# Replacements in a minibinder against a bacterial HD/PDEase domain protein

The starting design was a helical minibinder of 63 residues, and it had no reliably predicted way of sitting on its target, a bacterial HD/PDEase domain-containing protein. All structures and binding effects described here were computed, not measured.

Target sequence: METRGSIPEIIRNDDRLYEGDLVHYLRVVCKHARNLHHPYHNLRHMLHVLWLCYQACMFYEDTLSRRQMRNLLIAALFHDFDHSGLLGDDDLNIEKALRALRKHILPEDRESVDEIADILKATEFPYKVSSDSLGLAAKIIRDADMSQALSVAWIQQVILGLAAEWRKTALDILQMQGPFMSNLRFLTEWGQKMFPQKVIDAKIEEARELLELLGEQSQPAAKPA

Starting design: METVAEEALREYARRFGSRPVSPEERDFQESIDAVLALALGDESYAEVYDDETRELIREIISR

Here is the predicted structure of the unmutated complex.
Amino acid sequence: METRGSIPEIIRNDDRLYEGDLVHYLRVVCKHARNLHHPYHNLRHMLHVLWLCYQACMFYEDTLSRRQMRNLLIAALFHDFDHSGLLGDDDLNIEKALRALRKHILPEDRESVDEIADILKATEFPYKVSSDSLGLAAKIIRDADMSQALSVAWIQQVILGLAAEWRKTALDILQMQGPFMSNLRFLTEWGQKMFPQKVIDAKIEEARELLELLGEQSQPAAKPA
Amino acid sequence: METVAEEALREYARRFGSRPVSPEERDFQESIDAVLALALGDESYAEVYDDETRELIREIISR
């Protein structure tokens, strides 16, 4: 699938895909978000979700309005704003992100703030709202957020990053990956084309192989037959 | 805690990365490289970030 745009090009809106630009909101995130250096829920993660949502906007150029694209991209930038990284803080983290959104919303975006907030709320995990009830933008951001398990930086960002944030072992996080990926379902046509089943299956296989290698290394030296 | 396992995973990632490599993920990596280029003074992107924002990004990347 064809992709386009670096982060600076997307923020400046060099291709004029969506309404306006995102310079203000990137500055707010960089200056005020307290989680930029977290092991997983960090600036890189927020920018990755933004980048993926932008690709989906290009895919849906004939379906999404320019304002709807802007609203989605703002939600992507803010969805993990001030994220604690702690397991179990789901609704507290969403409230922090919503507070930051409302505090920093530009005048031209105030009429859209509830739509942006609803897209952002759709990212609360574990999911409580049926995917069938979601609008397209909410489906897109869920797909982008769920795709993190399939990234090139999966070991560094997901395995080691979540282990550090959740105070679990890297092996604990690896053991969760197979089941998680086996249930992974992308909601949009874009998500299904961007992350085909062969990529998911290969990651499941990689997780299994790594567990076998690390399990052999951690076996006691003397084990009864 | 399995610190030996963490060291092994870091070494594996350094040598091999993760498989499979999606073409779309490579495009993101090139996009983040543009952020690094901006932090090192590539003037073509200077208008996106002020000095404070560039310094924050550079600090994050260097960790």

Each round made a few replacements together in the best design so far, so an outcome belongs to the whole set.

## Round 1: E6F/E25K/D50Q

The predicted affinity of E6F/E25K/D50Q came out behind that of the starting design. The replacements removed acidic side chains from the binder's helix 1, helix 2 and a loop, making it less negative. Neither design could be placed reliably on the target, so contacts could not explain the loss. The variant was dropped.

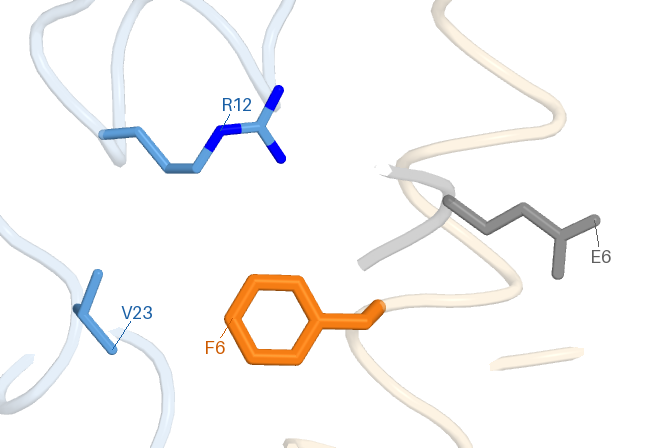
E6F with target Arg12 and Val23, showing the old side chain in gray, the new one in orange and target residues in blue. Only one of the repeated predictions is pictured each time, with dashes for its possible hydrogen bonds; the description keeps to bonds found in a majority of the models.

## Round 2: A5V/D27S/Y49F

A5V/D27S/Y49F seemed not to matter for predicted binding. It enlarged a small side chain in binder helix 1, removed a charge from helix 2 and took the hydroxyl off a loop tyrosine. The binder's placement remained uncertain, and the starting design was retained.

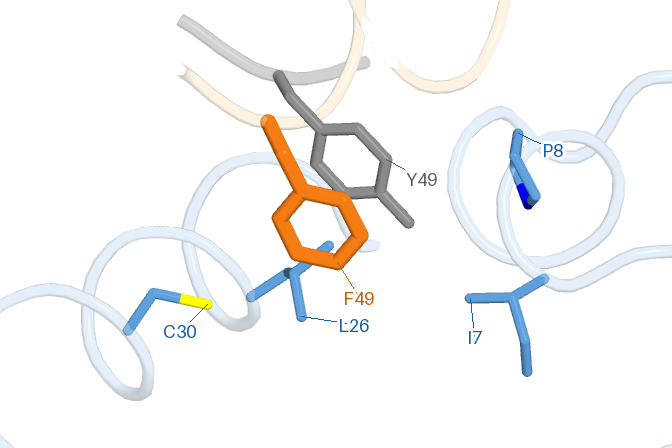
Y49F with target Ile7, Pro8, Leu26 and Cys30.

## Round 3: S18D/D27L/F28I

Binding was computed for S18D/D27L/F28I, and the set hurt it. A binder loop gained an acid, while neighboring acidic and aromatic residues in helix 2 became aliphatic. With no dependable pose before or after, the cause was unclear, and the set was discarded.

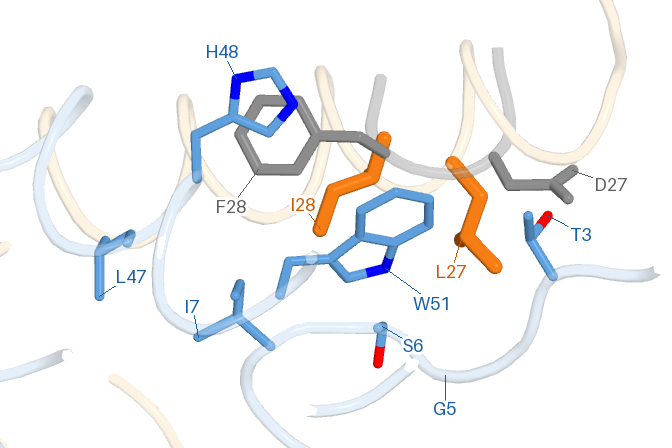
F28I and D27L with target Ser6, Ile7, Leu47, His48 and Trp51.

## Round 4: M1D/E24H/E25Q

Versus the starting design, M1D/E24H/E25Q was predicted to be about as good a binder. Adding an acid at the binder's N-terminus and removing two from helix 2 still left it without a defined position on the target. Nothing was carried forward.

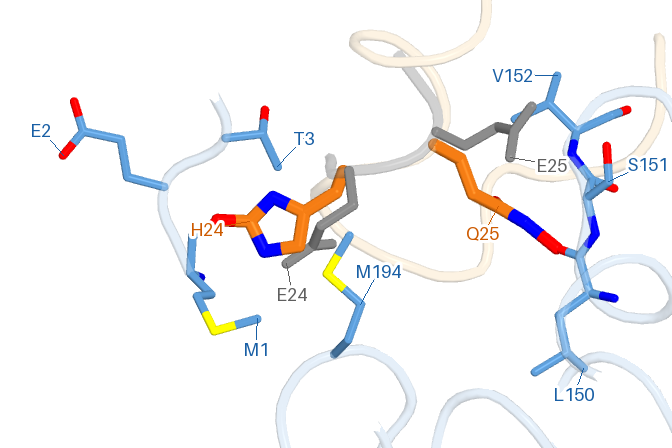
E24H and E25Q with target residues including Leu150, Ser151, Val152 and Met194.

## Round 5: A5V/A8V/L36V

The modelled affinity of A5V/A8V/L36V came out ahead of the starting design's. The binder now took up a well-defined pose. In helix 1, its Val5 rested against target Leu171 and its Val8 against target Leu214. In helix 2, its Val36 met target Leu43 and Arg44.

Valine offers more nonpolar surface than alanine but is shorter than leucine, so the set may have filled space under one helix while easing the fit of the other. A5V had also appeared in round 2, with different partners and no gain. All three valines were kept.

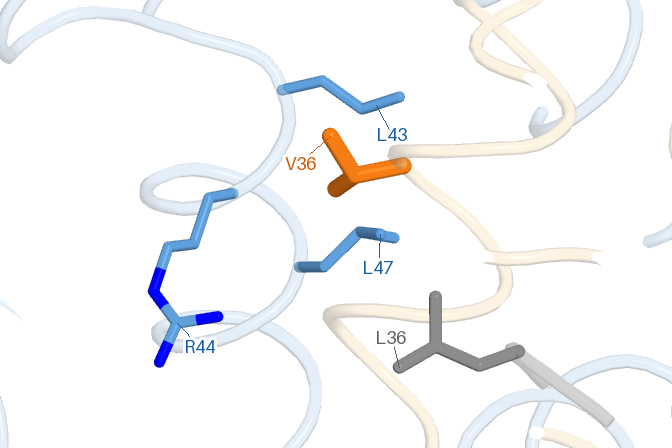
L36V with target Leu43, Arg44 and Leu47.

## Round 6: S31T/V36L/E59V

S31T/V36L/E59V seemed to hurt predicted binding severely. In the best design so far, binder Ser31 lay against target Ser6 and hydrogen-bonded to the backbone of target Ile7. Binder Glu59, in helix 4, formed a salt bridge with target Arg12 and a backbone hydrogen bond to target Arg27.

The variant lost its defined pose and was dropped. Threonine's extra methyl may have crowded a close approach, valine could not supply the salt bridge, and the restored leucine may have fitted less well against target Leu43 and Arg44.

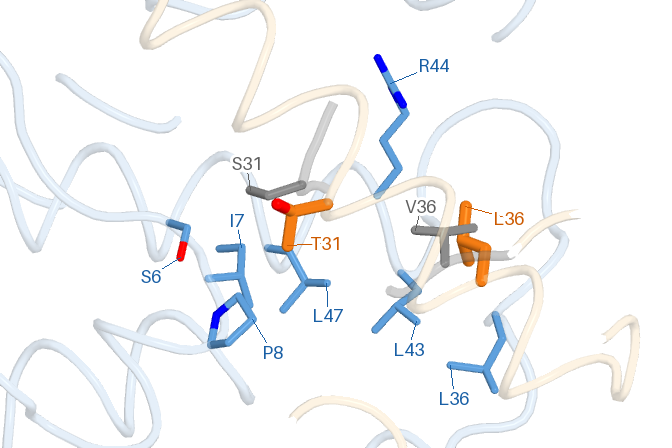
S31T and V36L with target Ser6, Ile7, Leu43 and Arg44.

## Round 7: Y12E/E25K/D33T

When binding was modelled for Y12E/E25K/D33T, the set weakened it. Binder Tyr12, in helix 1, had leaned on target Ile155 and Leu210 while hydrogen-bonding to target Glu206. In helix 2, binder Asp33 had formed a salt bridge with target Arg44, and binder Glu25 had grazed target Ser151 and Val152.

The variant could not be placed reliably and was set aside. Plausibly, glutamate was a poor substitute for a ring lying among nonpolar residues and beside an acid, and neutral threonine gave up a useful charge pair.

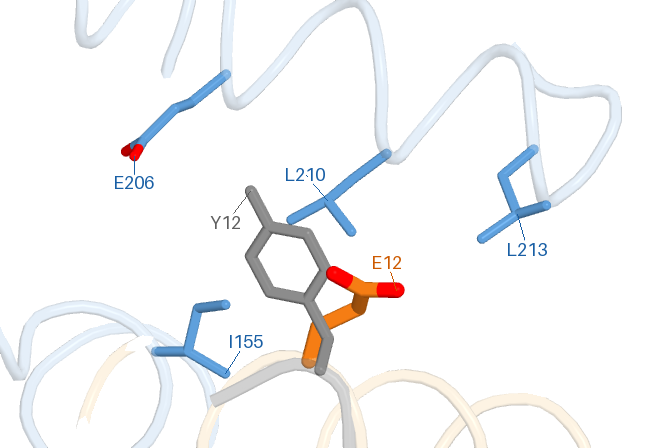
Y12E with target Ile155, Glu206, Leu210 and Leu213.

## Round 8: V36E/I60E

Versus the best design so far, V36E/I60E was expected to be the weaker binder. Binder Val36 had covered target Leu43 and Arg44, and binder Ile60, in helix 4, had nestled against target Pro8, Arg12 and Leu26. The variant had no trustworthy pose and was rejected.

An arginine at each site might suggest that glutamate would suit it. But arginine also has a nonpolar stem, and the cost of stripping water from a carboxylate beside a leucine probably outweighed any attraction.

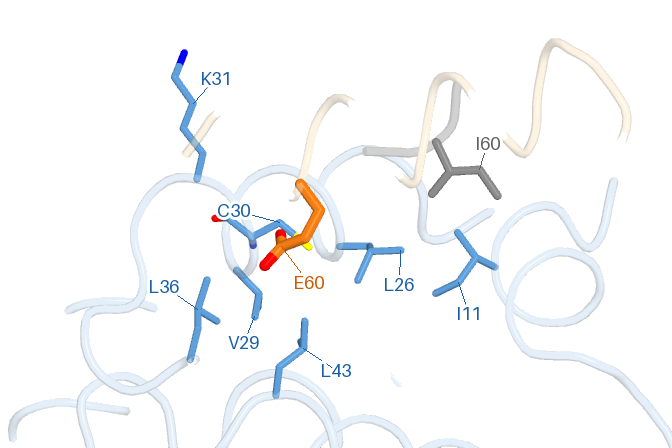
I60E with target Ile11, Leu26, Cys30 and Lys31.

## Round 9: F28I/Q29S

The computed affinity of F28I/Q29S came out ahead of the best design so far. In binder helix 2, Phe28 had contacted target His48 and Trp51, whereas isoleucine kept only the tryptophan. Binder Ser29 preserved the glutamine's hydrogen bond to target Arg44 but gave up its contact with target Val152. Elsewhere, binder Tyr49 reached target Pro8, while binder Ile32 and Leu40 left target Leu47 and His37, respectively.

The contacts did not readily explain the gain, though smaller side chains may have let the helix seat more comfortably. Both replacements were kept, including F28I, which had been part of a losing set in round 3.

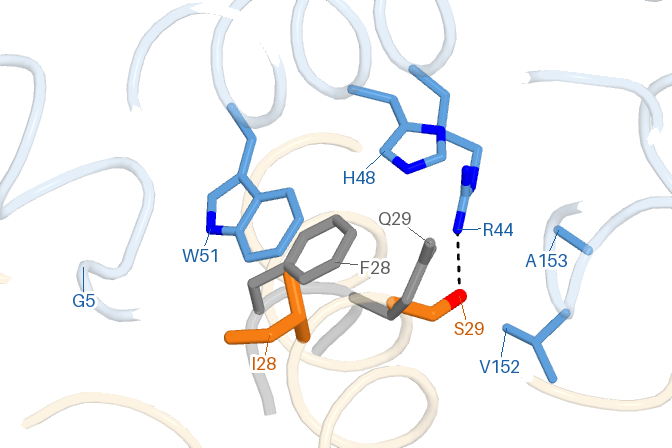
Q29S and F28I with target Arg44, His48, Trp51 and Val152.

## Round 10: L9M/R19L/E25H

L9M/R19L/E25H appeared to do great harm to modelled binding. In binder helix 1, Leu9 had sat against target Leu210 and Leu214. Methionine left the former and reached target Ile159, Ala170 and Leu174 instead. The binder's loop residue Arg19 had made a salt bridge with target Glu209 and backbone hydrogen bonds to target Lys203 and Glu206, whereas leucine merely brushed target Val152. Binder Glu25 had by now been hydrogen-bonding to that valine's backbone, and histidine did not.

Binder Tyr12 also lost its hydrogen bond to target Glu206. The methionine's wider reach apparently could not offset these polar losses, or itself shifted the helix. The set was dropped.

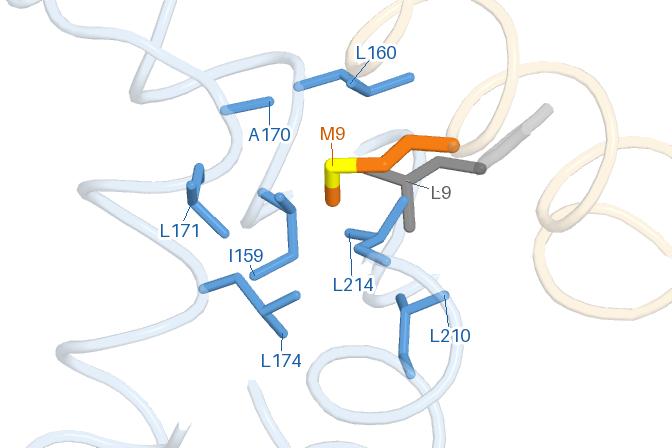
L9M with target Ile159, Ala170, Leu174, Leu210 and Leu214.

## Round 11: E7R/T53S/I60V

Binding was predicted for E7R/T53S/I60V, and the set helped it. In binder helix 4, Ile60 had been lying against target Val23, Leu26 and Arg27, and the shorter valine exchanged the first of these for target Cys30. Binder Ser53 touched target Pro8 more lightly than threonine had. Binder position 7, in helix 1, made no lasting contact with either charge.

Elsewhere, binder Val21 gained target Leu150, and binder Glu52 reached target Pro8 while coming close to the like charge of target Glu9. Binder Val35 and Tyr49 lost contacts. These mixed changes pointed to no single cause, and all three replacements were carried forward.

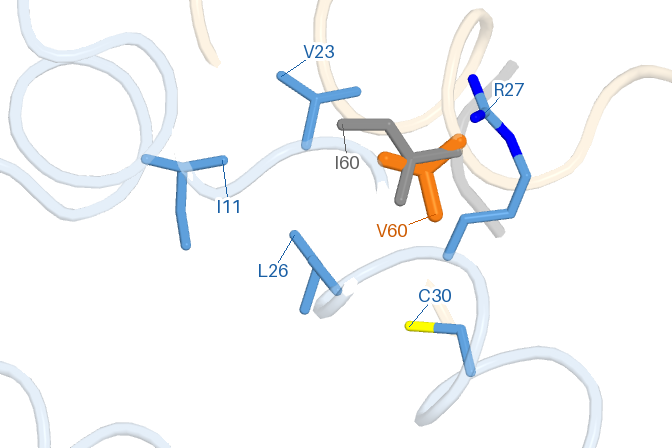
I60V with target Val23, Leu26, Arg27 and Cys30.

## Round 12: R7A/P20A/D51E

Versus the best design so far, R7A/P20A/D51E was predicted to bind about equally well. Binder positions 7 and 51, in helices 1 and 4, had no steady partner before or after, which may explain their tolerance. In the binder loop, Ala20 only skimmed target Val152, where proline had rested firmly. Binder Val21 left target Leu150, while binder Ser29 gained a backbone hydrogen bond to target Arg44, perhaps in compensation. The set was not adopted.

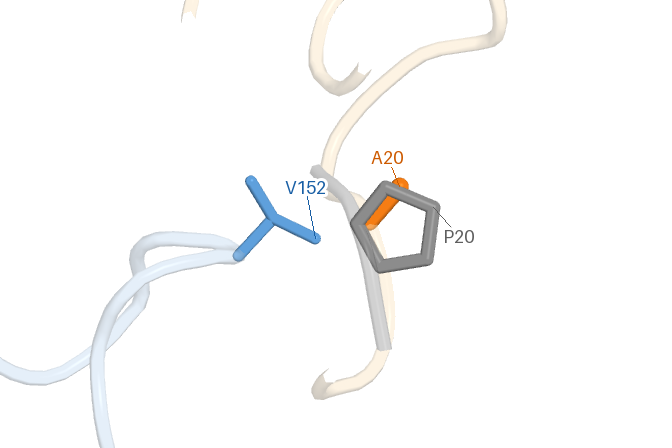
P20A with target Val152.

## Round 13: A46F/Y49F

The predicted affinity of A46F/Y49F came out ahead of the best design so far. The binder's loop residue Tyr49 had lacked a steady contact, whereas phenylalanine settled against target Pro8. Aromatic rings pair well with proline, and losing the hydroxyl may have made burial easier. Binder Phe46, in helix 3, made no lasting target contact, like the alanine before it.

Binder Ile28 gained target Ser6 and Ile7, and binder Ser31 regained its hydrogen bond to the latter's backbone, while binder Arg19 lost hydrogen bonds. Both replacements were kept. Y49F had been part of a neutral set in round 2, so any benefit from it may depend on context.

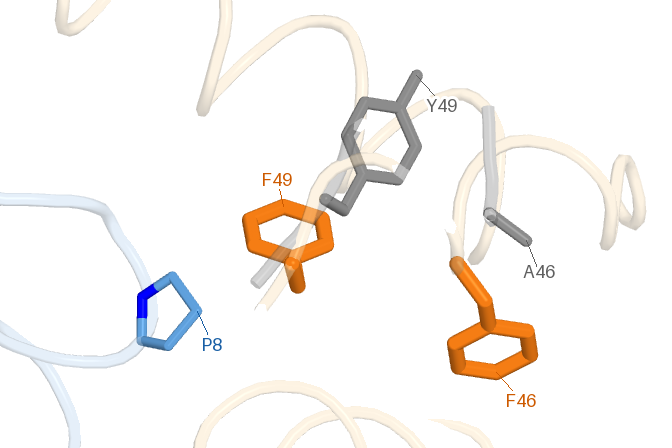
Y49F and A46F with target Pro8.

## Round 14: P20L/I32L

P20L/I32L seemed to hurt computed binding badly. Yet both positions kept their partners: binder Leu20 still met target Val152, and binder Leu32, in helix 2, still met target Ile7, Arg44, Leu47 and His48.

The losses lay elsewhere. Binder Glu25 and Ser31 lost their hydrogen bonds to the target backbone, and binder Ile28 left target Ser6. Gains, including a salt bridge from binder Glu59 to target Arg27, evidently did not compensate. A loop loosened without its proline, or different branching at position 32, may have nudged helix 2. The variant was discarded.

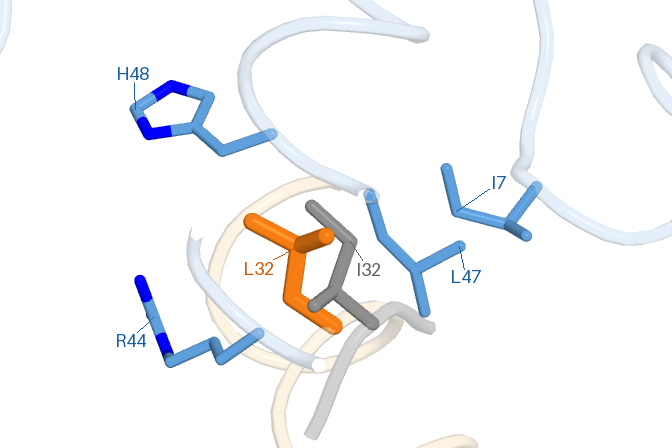
I32L with target Ile7, Arg44, Leu47 and His48.

## Round 15: R10T/S31M

Binding was modelled for R10T/S31M, and the pair weakened it. In binder helix 1, Thr10 scarcely reached target Leu160, on which the longer arginine had lain. Binder Met31 contacted target Ser6 and Ile7 but lacked serine's hydrogen bond to the backbone, and binder Ile28 and Ile32 both lost target Ile7.

Despite some new contacts elsewhere, the bulkier methionine may have pushed this stretch of the target away from helix 2. The pair was not kept.

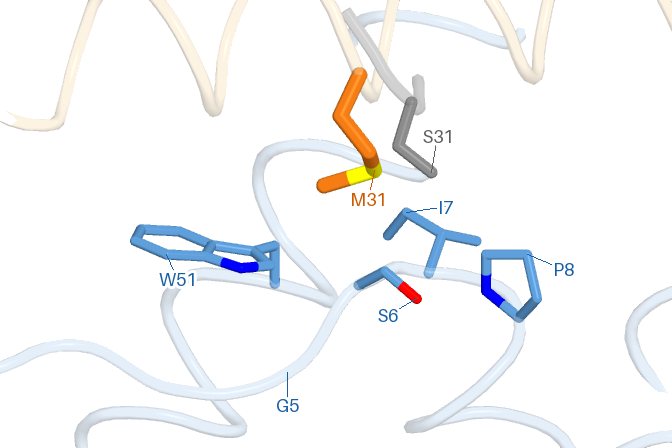
S31M with target Gly5, Ser6, Ile7, Pro8 and Trp51.

## The final design: A5V/E7R/A8V/F28I/Q29S/L36V/A46F/Y49F/T53S/I60V

The best design overall came from round 13 and included the replacements from rounds 5, 9 and 11. It was predicted to bind far better than the start, with a well-defined interface.

Final design: METVVERVLREYARRFGSRPVSPEERDISESIDAVVALALGDESYFEVFDDESRELIREVISR

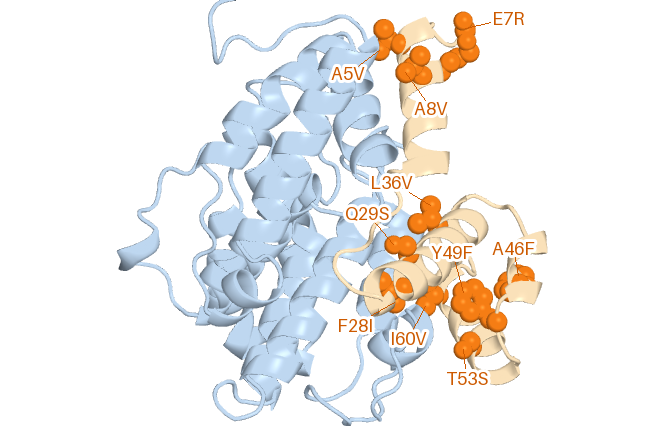
The whole final complex, with the target in pale blue, the binder in pale orange and side chains that differ from the start as orange spheres.

## What this target wants from a binder

The predictions favored compact nonpolar side chains along binder helix 2, where Ile28, Ile32, Val35 and Val36 covered the target surface formed by Ile7, Leu43, Arg44, Leu47, His48 and Trp51. From helix 1, binder Val5, Val8, Leu9 and Tyr12 covered target Ile155, Leu210 and Leu214. Binder Phe49, Leu56 and Ile57 gathered around target Pro8, and binder Val60 met target Leu26 and Cys30.

They also favored well-placed polar groups: binder Ser29 and Asp33 at target Arg44, binder Ser31 and Glu25 at the backbones of target Ile7 and Val152, and the hydroxyl of binder Tyr12 at target Glu206.

They disfavored sets that put acids at binder positions 12, 36 or 60, enlarged Ser31, or gave up the hydrogen bonds to the target backbone. Even the mild-looking P20L/I32L carried a large predicted cost. No replacement was tested alone, so these preferences are inferences from combinations.